# Shaping a nanobody against molybdopterin synthase

How does a binder cover a patch where greasy and charged side chains sit side by side? On the catalytic subunit of bacterial molybdopterin synthase, aromatic rings, a leucine and a proline lie among glutamates, lysines and an arginine. Burying the first group risks stripping water from the second.

The structures here are computed, and every statement about binding is a prediction drawn from a modeled interface, with nothing measured.

Target: MKEEGFFLSSTPVDVTKWAKVLHKPEAGGYCAFEGWVRNHNEGQDVEGLEYEIYEVLAQKEGEKIIQEALEKFDIIGVSACHRYGNLKIGDMAVWVGASAAHRDDAFKACRYVIDAIKFRVPVWKKEHYKSGEHKWVACHHCAAAGNDADHAHHHGHGAGCNHNH

Starting nanobody: EVQLVESGGGLVQPGGSLTLSCAASGFTGPIGLMAWYRQAPGKKRELVAAISITGIIHYMDSVKGRFTISRDNAKNSVYLQMNSLRAEDTAVYYCARTVRGGGTYLSWGQGTLVTVSS

The two are predicted to dock like this:
Amino acid sequence: MKEEGFFLSSTPVDVTKWAKVLHKPEAGGYCAFEGWVRNHNEGQDVEGLEYEIYEVLAQKEGEKIIQEALEKFDIIGVSACHRYGNLKIGDMAVWVGASAAHRDDAFKACRYVIDAIKFRVPVWKKEHYKSGEHKWVACHHCAAAGNDADHAHHHGHGAGCNHNH
Amino acid sequence: EVQLVESGGGLVQPGGSLTLSCAASGFTGPIGLMAWYRQAPGKKRELVAAISITGIIHYMDSVKGRFTISRDNAKNSVYLQMNSLRAEDTAVYYCARTVRGGGTYLSWGQGTLVTVSS
């Protein structure tokens, strides 16, 4: 079974296993990113999200992203997982972990991978609003920090990117 | 509102070829995944081929080696070259895409009929 790389999961993500694999003897630093389901999207309160994914292409695109990061940055390991299906507010929708001899390389690789996932991996979400309204939002809209004009609302103190049933 | 317009369908003999085209018109957000689906009478709509934003391609098993998907991002267009057509390829073919941003989802064009018959 593969212990590093890009993973898709329909169930809650247990990042401890993958983080442990990245903790290699030569690593001096580890950087991780967790994207969470938030209680708010596009000015509406959100009860949950459903992530739909084209699994074959998402897996292939994610693997390409991992390989790119290994080639571009002086890192020891990098892995990512994207969740699909129904998620609750506060659930982790995406995780990225990178380890390197030096912290700056781990930061750069982690940032590269999450940005590439949001731009390229064919994942889209169906938000379930408290009003009972449902609306699909393409995750590709959030390709880079600051490109999310439609989400220029508070990414404040609540849970991250959201959904449950 | 994005409109997807398929063209290129028609009647063709077994072993023949057709090229399907799909152009997006109206508002077109950032280009995402583009795909062709088909639906034969009495069957569920099924994925035929898909091409990601970076050009990664997937085909259903029964069309591998016979069909080729391609995209022209400048024209917001996707194509399906269909060679060595068989009777079981008879279906209405739909193009579909995702749009980066703004609450859009995978949507369908109106379809183009392909009939493979002697």

Residues are numbered sequentially along each chain, with no antibody scheme. All swaps are in the binder, and each trial is built on and compared with the best design so far.

## Trial 1: methionine in place of Ile53, glutamine in place of Thr54

In CDR2, Ile53 rests against target Phe119 and Arg120, while Thr54 hydrogen-bonds to target Glu61. What do longer side chains do here?

Prediction: Binding is reduced. No reliable pose emerges. Two more flexible side chains may cost more to hold in place, but neither can be blamed alone.

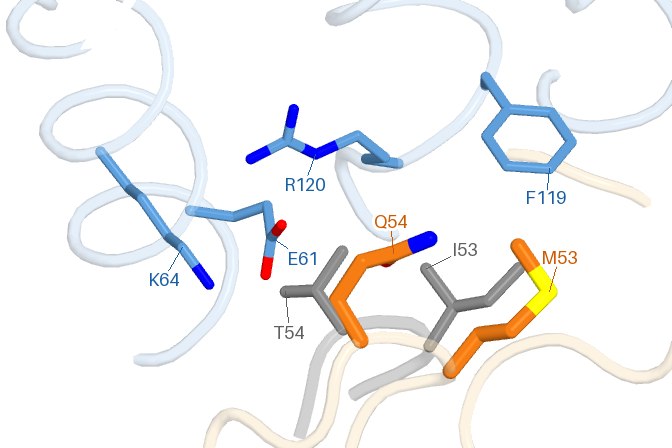
Met53 and Gln54 on the earlier pose near target Glu61, Lys64, Phe119 and Arg120, with old side chains gray, new ones orange and target residues blue. In every panel, a dashed line is a polar contact in that particular model; the text goes by what most predictions agree on, which may be fewer bonds.

## Trial 2: aspartate in place of Ile53, valine in place of Gly103

Ile53 touches target Phe119 and Arg120, and Gly103 in CDR3 has no steady partner. How does an acid fare beside a ring and a positive charge?

Prediction: Affinity is expected to decrease, and the pose is uncertain. Aspartate may suit the ring poorly, though the valine could also contribute.

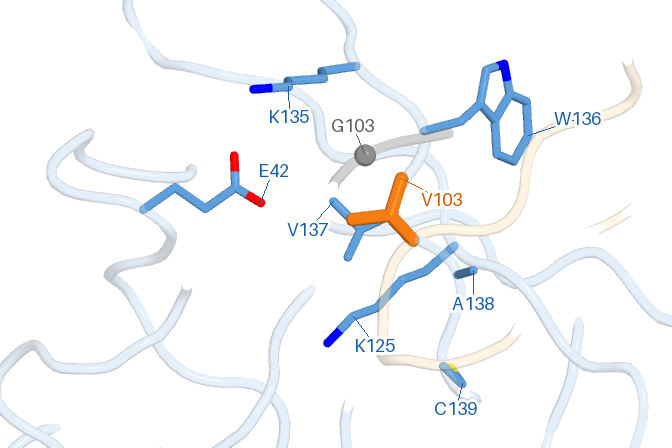
Valine in place of Gly103 on the earlier pose, near target Glu42, Lys125 and Trp136.

## Trial 3: valine in place of Ser52, leucine in place of Val99

Ser52 in CDR2 hydrogen-bonds to target Glu61, while Val99 in CDR3 makes no lasting contact. What comes of adding hydrocarbon at both?

Prediction: The pair reduces modeled binding. The binder cannot be placed with confidence. Valine has no hydroxyl to offer the glutamate, a plausible cause that this pair does not isolate.

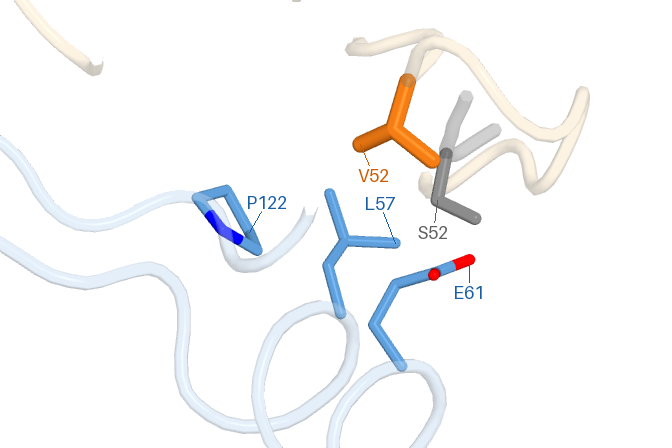
Valine in place of Ser52, with target Leu57, Glu61 and Pro122.

## Trial 4: glutamate in place of Arg100

Arg100 in CDR3 leans on target Phe119. Does the sign of its charge matter?

Prediction: Binding is essentially unchanged, and the swap is not kept. Glu100 still touches the ring, suggesting that either side chain's carbon stem can serve. As the pose shifts, binder Ile53 loses its packing against target Phe119, as does binder Thr54 against target Glu61.

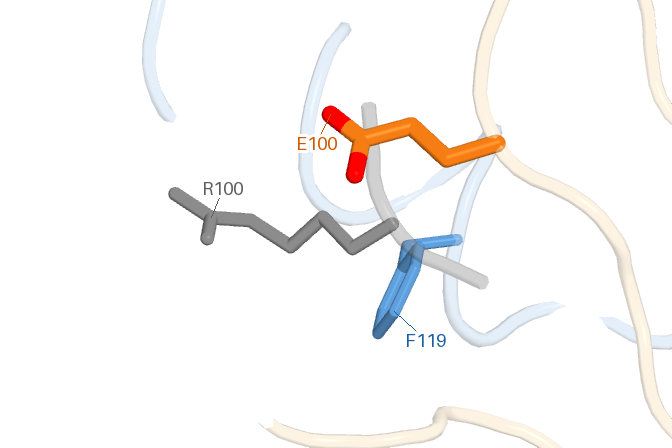
Glutamate in place of Arg100, beside target Phe119.

## Trial 5: serine in place of Gly101

Gly101 in CDR3 has no regular contact with the target. What does a small polar side chain change?

Prediction: Computed affinity holds about level, so glycine stays. The pose moves, but the serine finds no steady partner either.

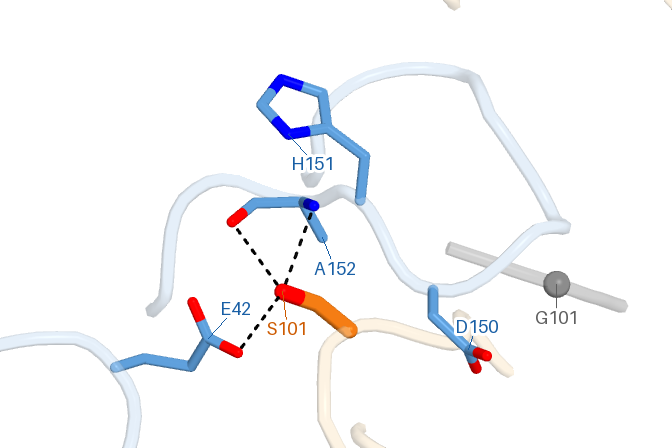
Serine in place of Gly101, with target Glu42, Asp150 and His151.

## Trial 6: leucine in place of Ile53, tryptophan in place of Ile56

Ile53 meets target Phe119 and Arg120, and Ile56, also in CDR2, lies along the target helix at Lys60 and Glu61. How are an isomer and a large ring received?

Prediction: Modeled affinity decreases, with no dependable pose. Tryptophan may crowd the helix, or leucine's different branching may fit less well.

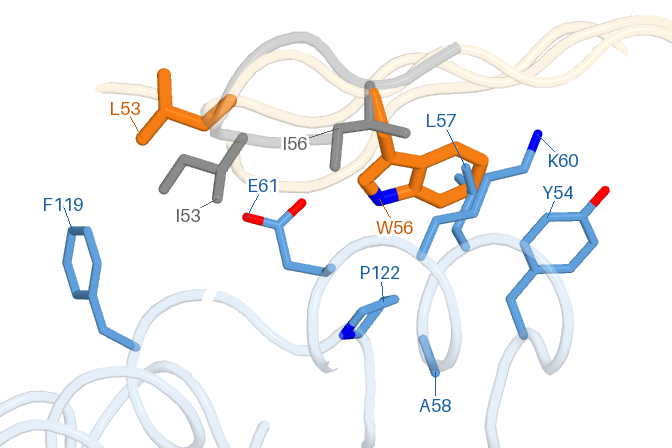
Leu53 and Trp56 on the earlier pose, near target Leu57, Lys60, Glu61 and Phe119.

## Trial 7: tryptophan in place of Ser52

Little Ser52 offers its hydroxyl to target Glu61. What happens when the largest side chain takes its seat?

Prediction: Binding is reduced. No convincing pose is found. Tryptophan removes the hydroxyl and probably needs more room than this position offers.

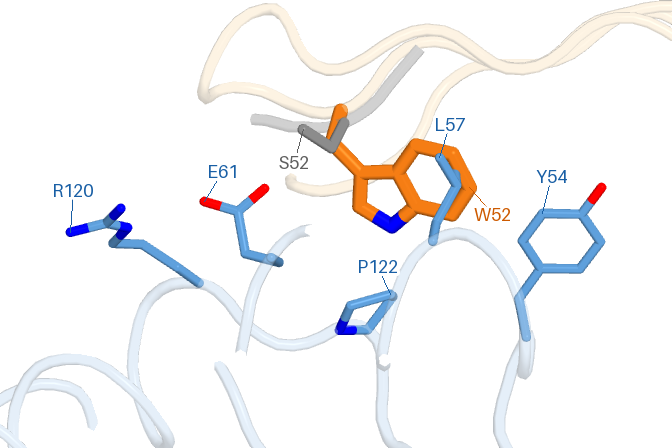
Tryptophan in place of Ser52 on the earlier pose, among target Leu57, Glu61, Arg120 and Pro122.

## Trial 8: proline in place of Thr98, leucine in place of Gly103

Thr98 touches Trp124 on a target strand, while Gly103 has no consistent contact. How does CDR3 respond to less backbone freedom?

Prediction: Binding is about unchanged, and neither swap is retained. The pose is unreliable, so contacts cannot explain this apparent tolerance.

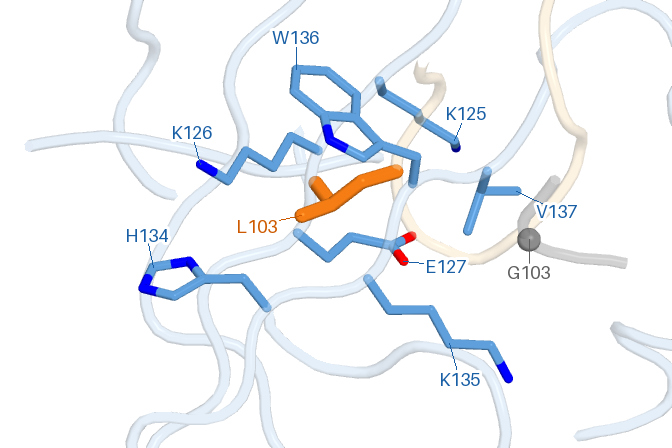
Leucine in place of Gly103 on the earlier pose, near target Lys125, Glu127 and Trp136.

## Trial 9: proline in place of Thr54

Thr54 both presses against target Glu61 and hydrogen-bonds to it. What does a rigid ring do in this part of CDR2?

Prediction: Expected affinity decreases, and no pose is well defined. Proline has neither a hydroxyl nor a backbone NH, so lost hydrogen bonding or a distorted loop could be responsible.

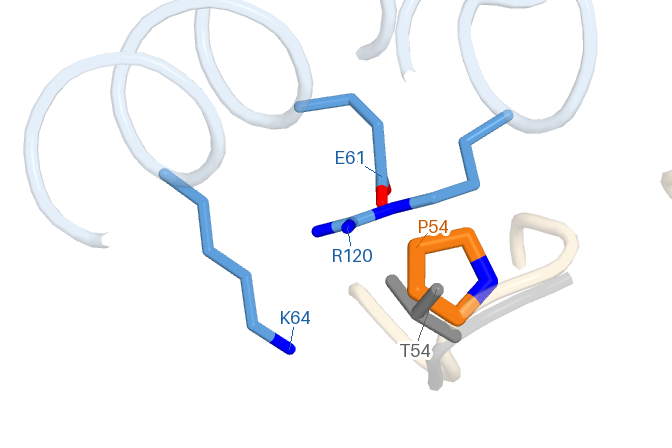
Proline in place of Thr54 on the earlier pose, with target Glu61, Lys64 and Arg120.

## Trial 10: arginine in place of Gly101

Gly101 has no steady partner on the target. Does a long, positive side chain behave differently from serine?

Prediction: Binding is improved, making this the best design so far. Arg101 itself makes no steady contact, but the pose shifts and its neighbor Arg100 gains hydrogen bonds to the backbone of target Lys118 and Phe119. The benefit may therefore be indirect.

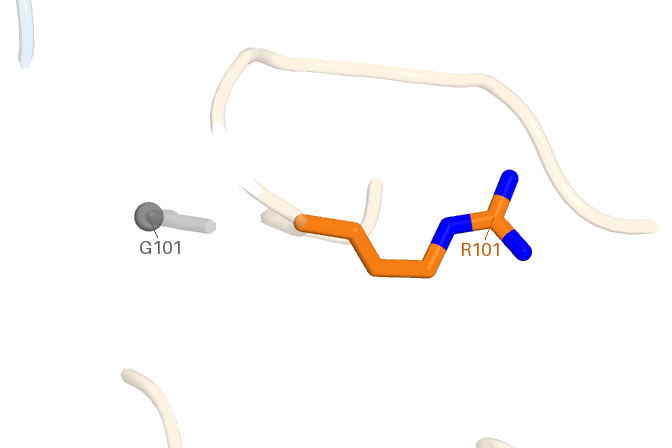
Arginine in place of Gly101, with no target residue near enough to draw.

## Trial 11: valine in place of Thr54

Thr54 now touches target Arg120 as well as Glu61, keeping its hydrogen bond to the latter. Valine has nearly the same shape, so is shape enough?

Prediction: Modeled affinity decreases sharply, leaving no trustworthy pose. The swap only exchanges a hydroxyl for a methyl. Together with the proline result, this suggests that the hydrogen bond matters.

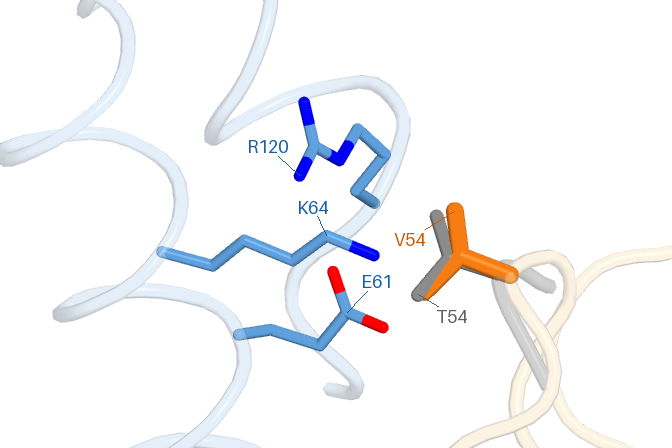
Valine in place of Thr54 on the earlier pose, beside target Glu61, Lys64 and Arg120.

## Trial 12: phenylalanine in place of Leu33, aspartate in place of His58

Leu33 in CDR1 sits against target Pro122 and Trp124. His58 in CDR2 contacts target Tyr54, Val56 and Leu57, hydrogen-bonding to the tyrosine. What follows from adding one ring and removing another?

Prediction: Computed affinity increases, and both swaps are carried forward. In a shifted pose, Phe33 keeps leucine's partners and also reaches target Tyr54 and Leu57, while Asp58 preserves histidine's contacts. Fuller coverage of the nonpolar patch is a plausible reason, though neither swap is tested alone.

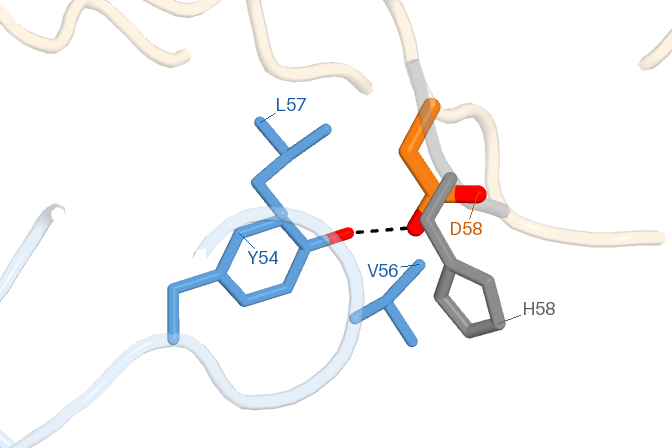
Aspartate in place of His58, with target Tyr54, Val56 and Leu57.

## Trial 13: glutamine in place of Arg101, valine in place of Tyr105

Arg101 now grazes target Glu42, and Tyr105 lies against target Lys125 and Glu127. How does CDR3 fare with smaller side chains at both?

Prediction: Binding is greatly reduced. There is no secure pose to inspect. Losing tyrosine's broad surface may be costly, although the lost charge could share the blame.

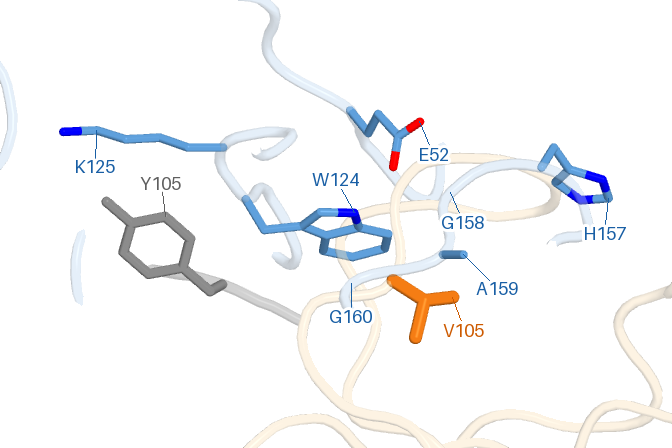
Valine in place of Tyr105 on the earlier pose, near target Glu52, Trp124 and Lys125.

## Trial 14: threonine in place of Ser52, leucine in place of Ile56

Ser52 touches and hydrogen-bonds to target Glu61, while Ile56 contacts target Leu57, Lys60 and Glu61. Does adding one methyl and moving another make a difference?

Prediction: Together they improve modeled binding, and both join the best design so far. Thr52 keeps the hydrogen bond and adds contact with target Leu57, which binder Leu56 and Phe33 no longer cover in the shifted pose. Unlike valine or tryptophan, threonine adds bulk while retaining a hydroxyl. That may explain the gain, but the leucine may also help.

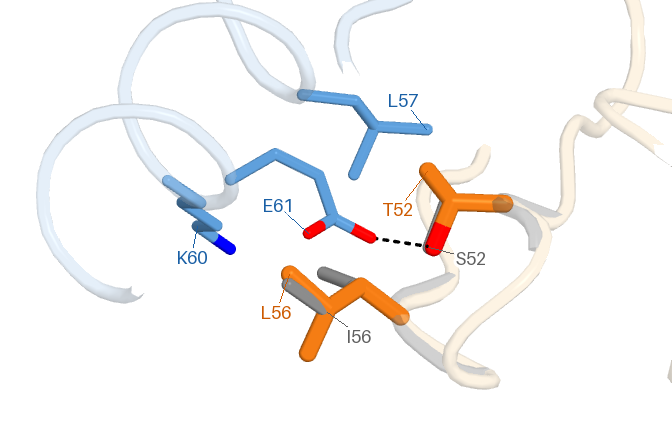
Threonine in place of Ser52 and leucine in place of Ile56, with target Leu57, Lys60 and Glu61.

## Trial 15: lysine in place of Leu56, methionine in place of Thr98

Leu56 lies along target Lys60 and Glu61, and Thr98 meets target Trp124. What do a positive charge and a longer nonpolar chain bring?

Prediction: Expected affinity decreases steeply, and the binder's placement is unclear. The new lysine might be repelled by target Lys60, or methionine might crowd the tryptophan.

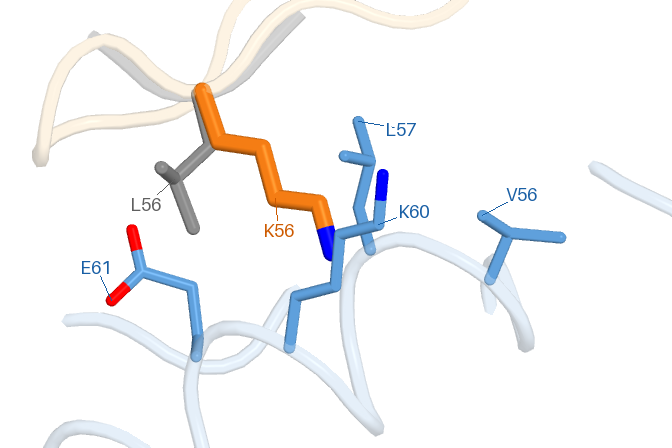
Lysine in place of Leu56 on the earlier pose, near target Val56, Leu57, Lys60 and Glu61.

## Trial 16: threonine in place of Ile57, glycine in place of Arg101

Ile57 in CDR2 only brushes target Leu57, and Arg101 skims target Glu42 and Asn162. How much do such light contacts count?

Prediction: Binding is roughly unchanged, so Ile57 and Arg101 stay. Thr57 makes the same faint contact, and Gly101 has no steady one. The pose shifts: binder Thr54 loses a hydrogen bond to target Lys64, and binder Tyr105 loses one to target Asn41, along with its packing against target Glu42.

These losses do not explain the level result. Arginine's earlier advantage may depend on context, or the threonine may compensate.

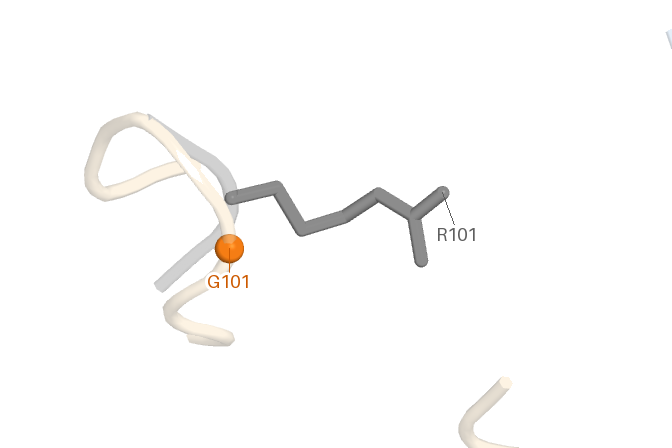
Glycine in place of Arg101, with no target residue within drawing range.

## Trial 17: phenylalanine in place of Leu106

Leu106 in CDR3 rests on target Trp124. Does that ring care whether its partner is aromatic?

Prediction: Modeled affinity stays much the same, and leucine remains. The pose adjusts and Phe106 touches the same tryptophan, so either nonpolar side chain seems adequate.

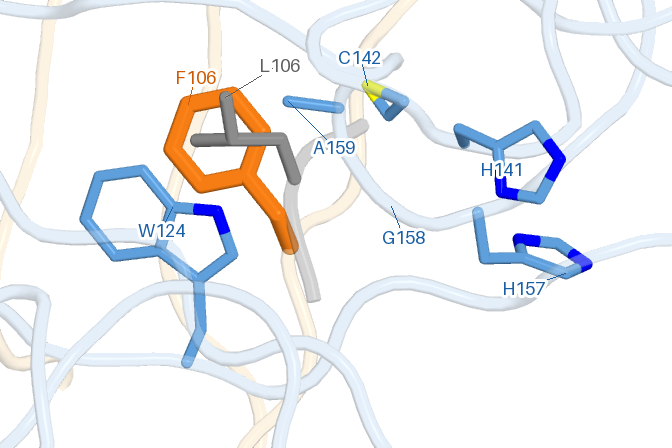
Phenylalanine in place of Leu106, with target Trp124, His141 and Cys142.

## Trial 18: arginine in place of Phe33, glutamate in place of Gly102

Phe33 contacts target Tyr54, Pro122 and Trp124, while Gly102 in CDR3 just reaches target Glu42. What is the effect of two new charges?

Prediction: Binding is strongly reduced, with no credible pose. Arginine may bury a charge in a largely nonpolar patch, while glutamate may repel target Glu42 or restrict the loop.

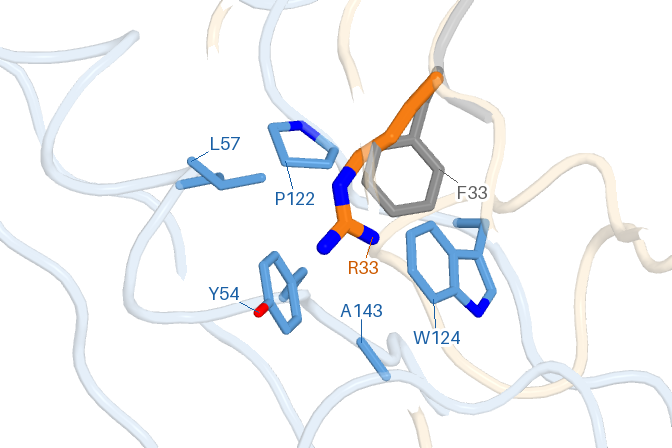
Arginine in place of Phe33 on the earlier pose, among target Tyr54, Leu57, Pro122 and Trp124.

## The resulting design

The best design overall comes from trial 14: EVQLVESGGGLVQPGGSLTLSCAASGFTGPIGFMAWYRQAPGKKRELVAAITITGLIDYMDSVKGRFTISRDNAKNSVYLQMNSLRAEDTAVYYCARTVRRGGTYLSWGQGTLVTVSS

It carries phenylalanine in place of Leu33, threonine in place of Ser52, leucine in place of Ile56, aspartate in place of His58 and arginine in place of Gly101. Its predicted binding is greatly improved over the start, and its interface is modeled with confidence.

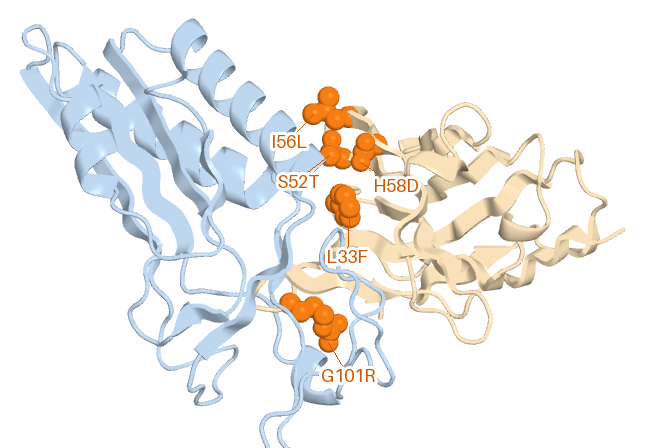
The whole final complex, with the target pale blue, the binder pale orange and side chains that differ from the start as orange spheres.

## What does this target want from a binder?

At target Glu61, the predictions favor small hydroxyl-bearing side chains in binder positions 52 and 54. Both threonines hydrogen-bond to it, and Thr54 also bonds to target Lys64. Beside them, medium aliphatic side chains are favored: Ile53 against target Phe119 and Arg120, and Leu56 along target Lys60 and Glu61.

Over target Tyr54, Pro122 and Trp124, the favored design pairs an aromatic ring at binder position 33 with a hydrogen-bonding aspartate at 58. Binder framework residues Leu47 and Ala50 also cover the tyrosine, while Thr98 and a nonpolar residue at 106 meet the tryptophan.

In CDR3, the predictions support keeping Tyr105, which hydrogen-bonds to target Asn41 and Glu42, next to a backbone hydrogen bond between binder Thr104 and target Lys125. Position 100 accepts either charge in the starting design, and arginine at 101 helps in one setting without proving essential.

The predictions argue against removing the hydroxyl at binder position 54 or putting a large ring at 52. More tentatively, since these swaps come in pairs, they disfavor valine at 52 or 105, replacing Ile53, a bulky ring at 56, and positive charge at 33 or 56.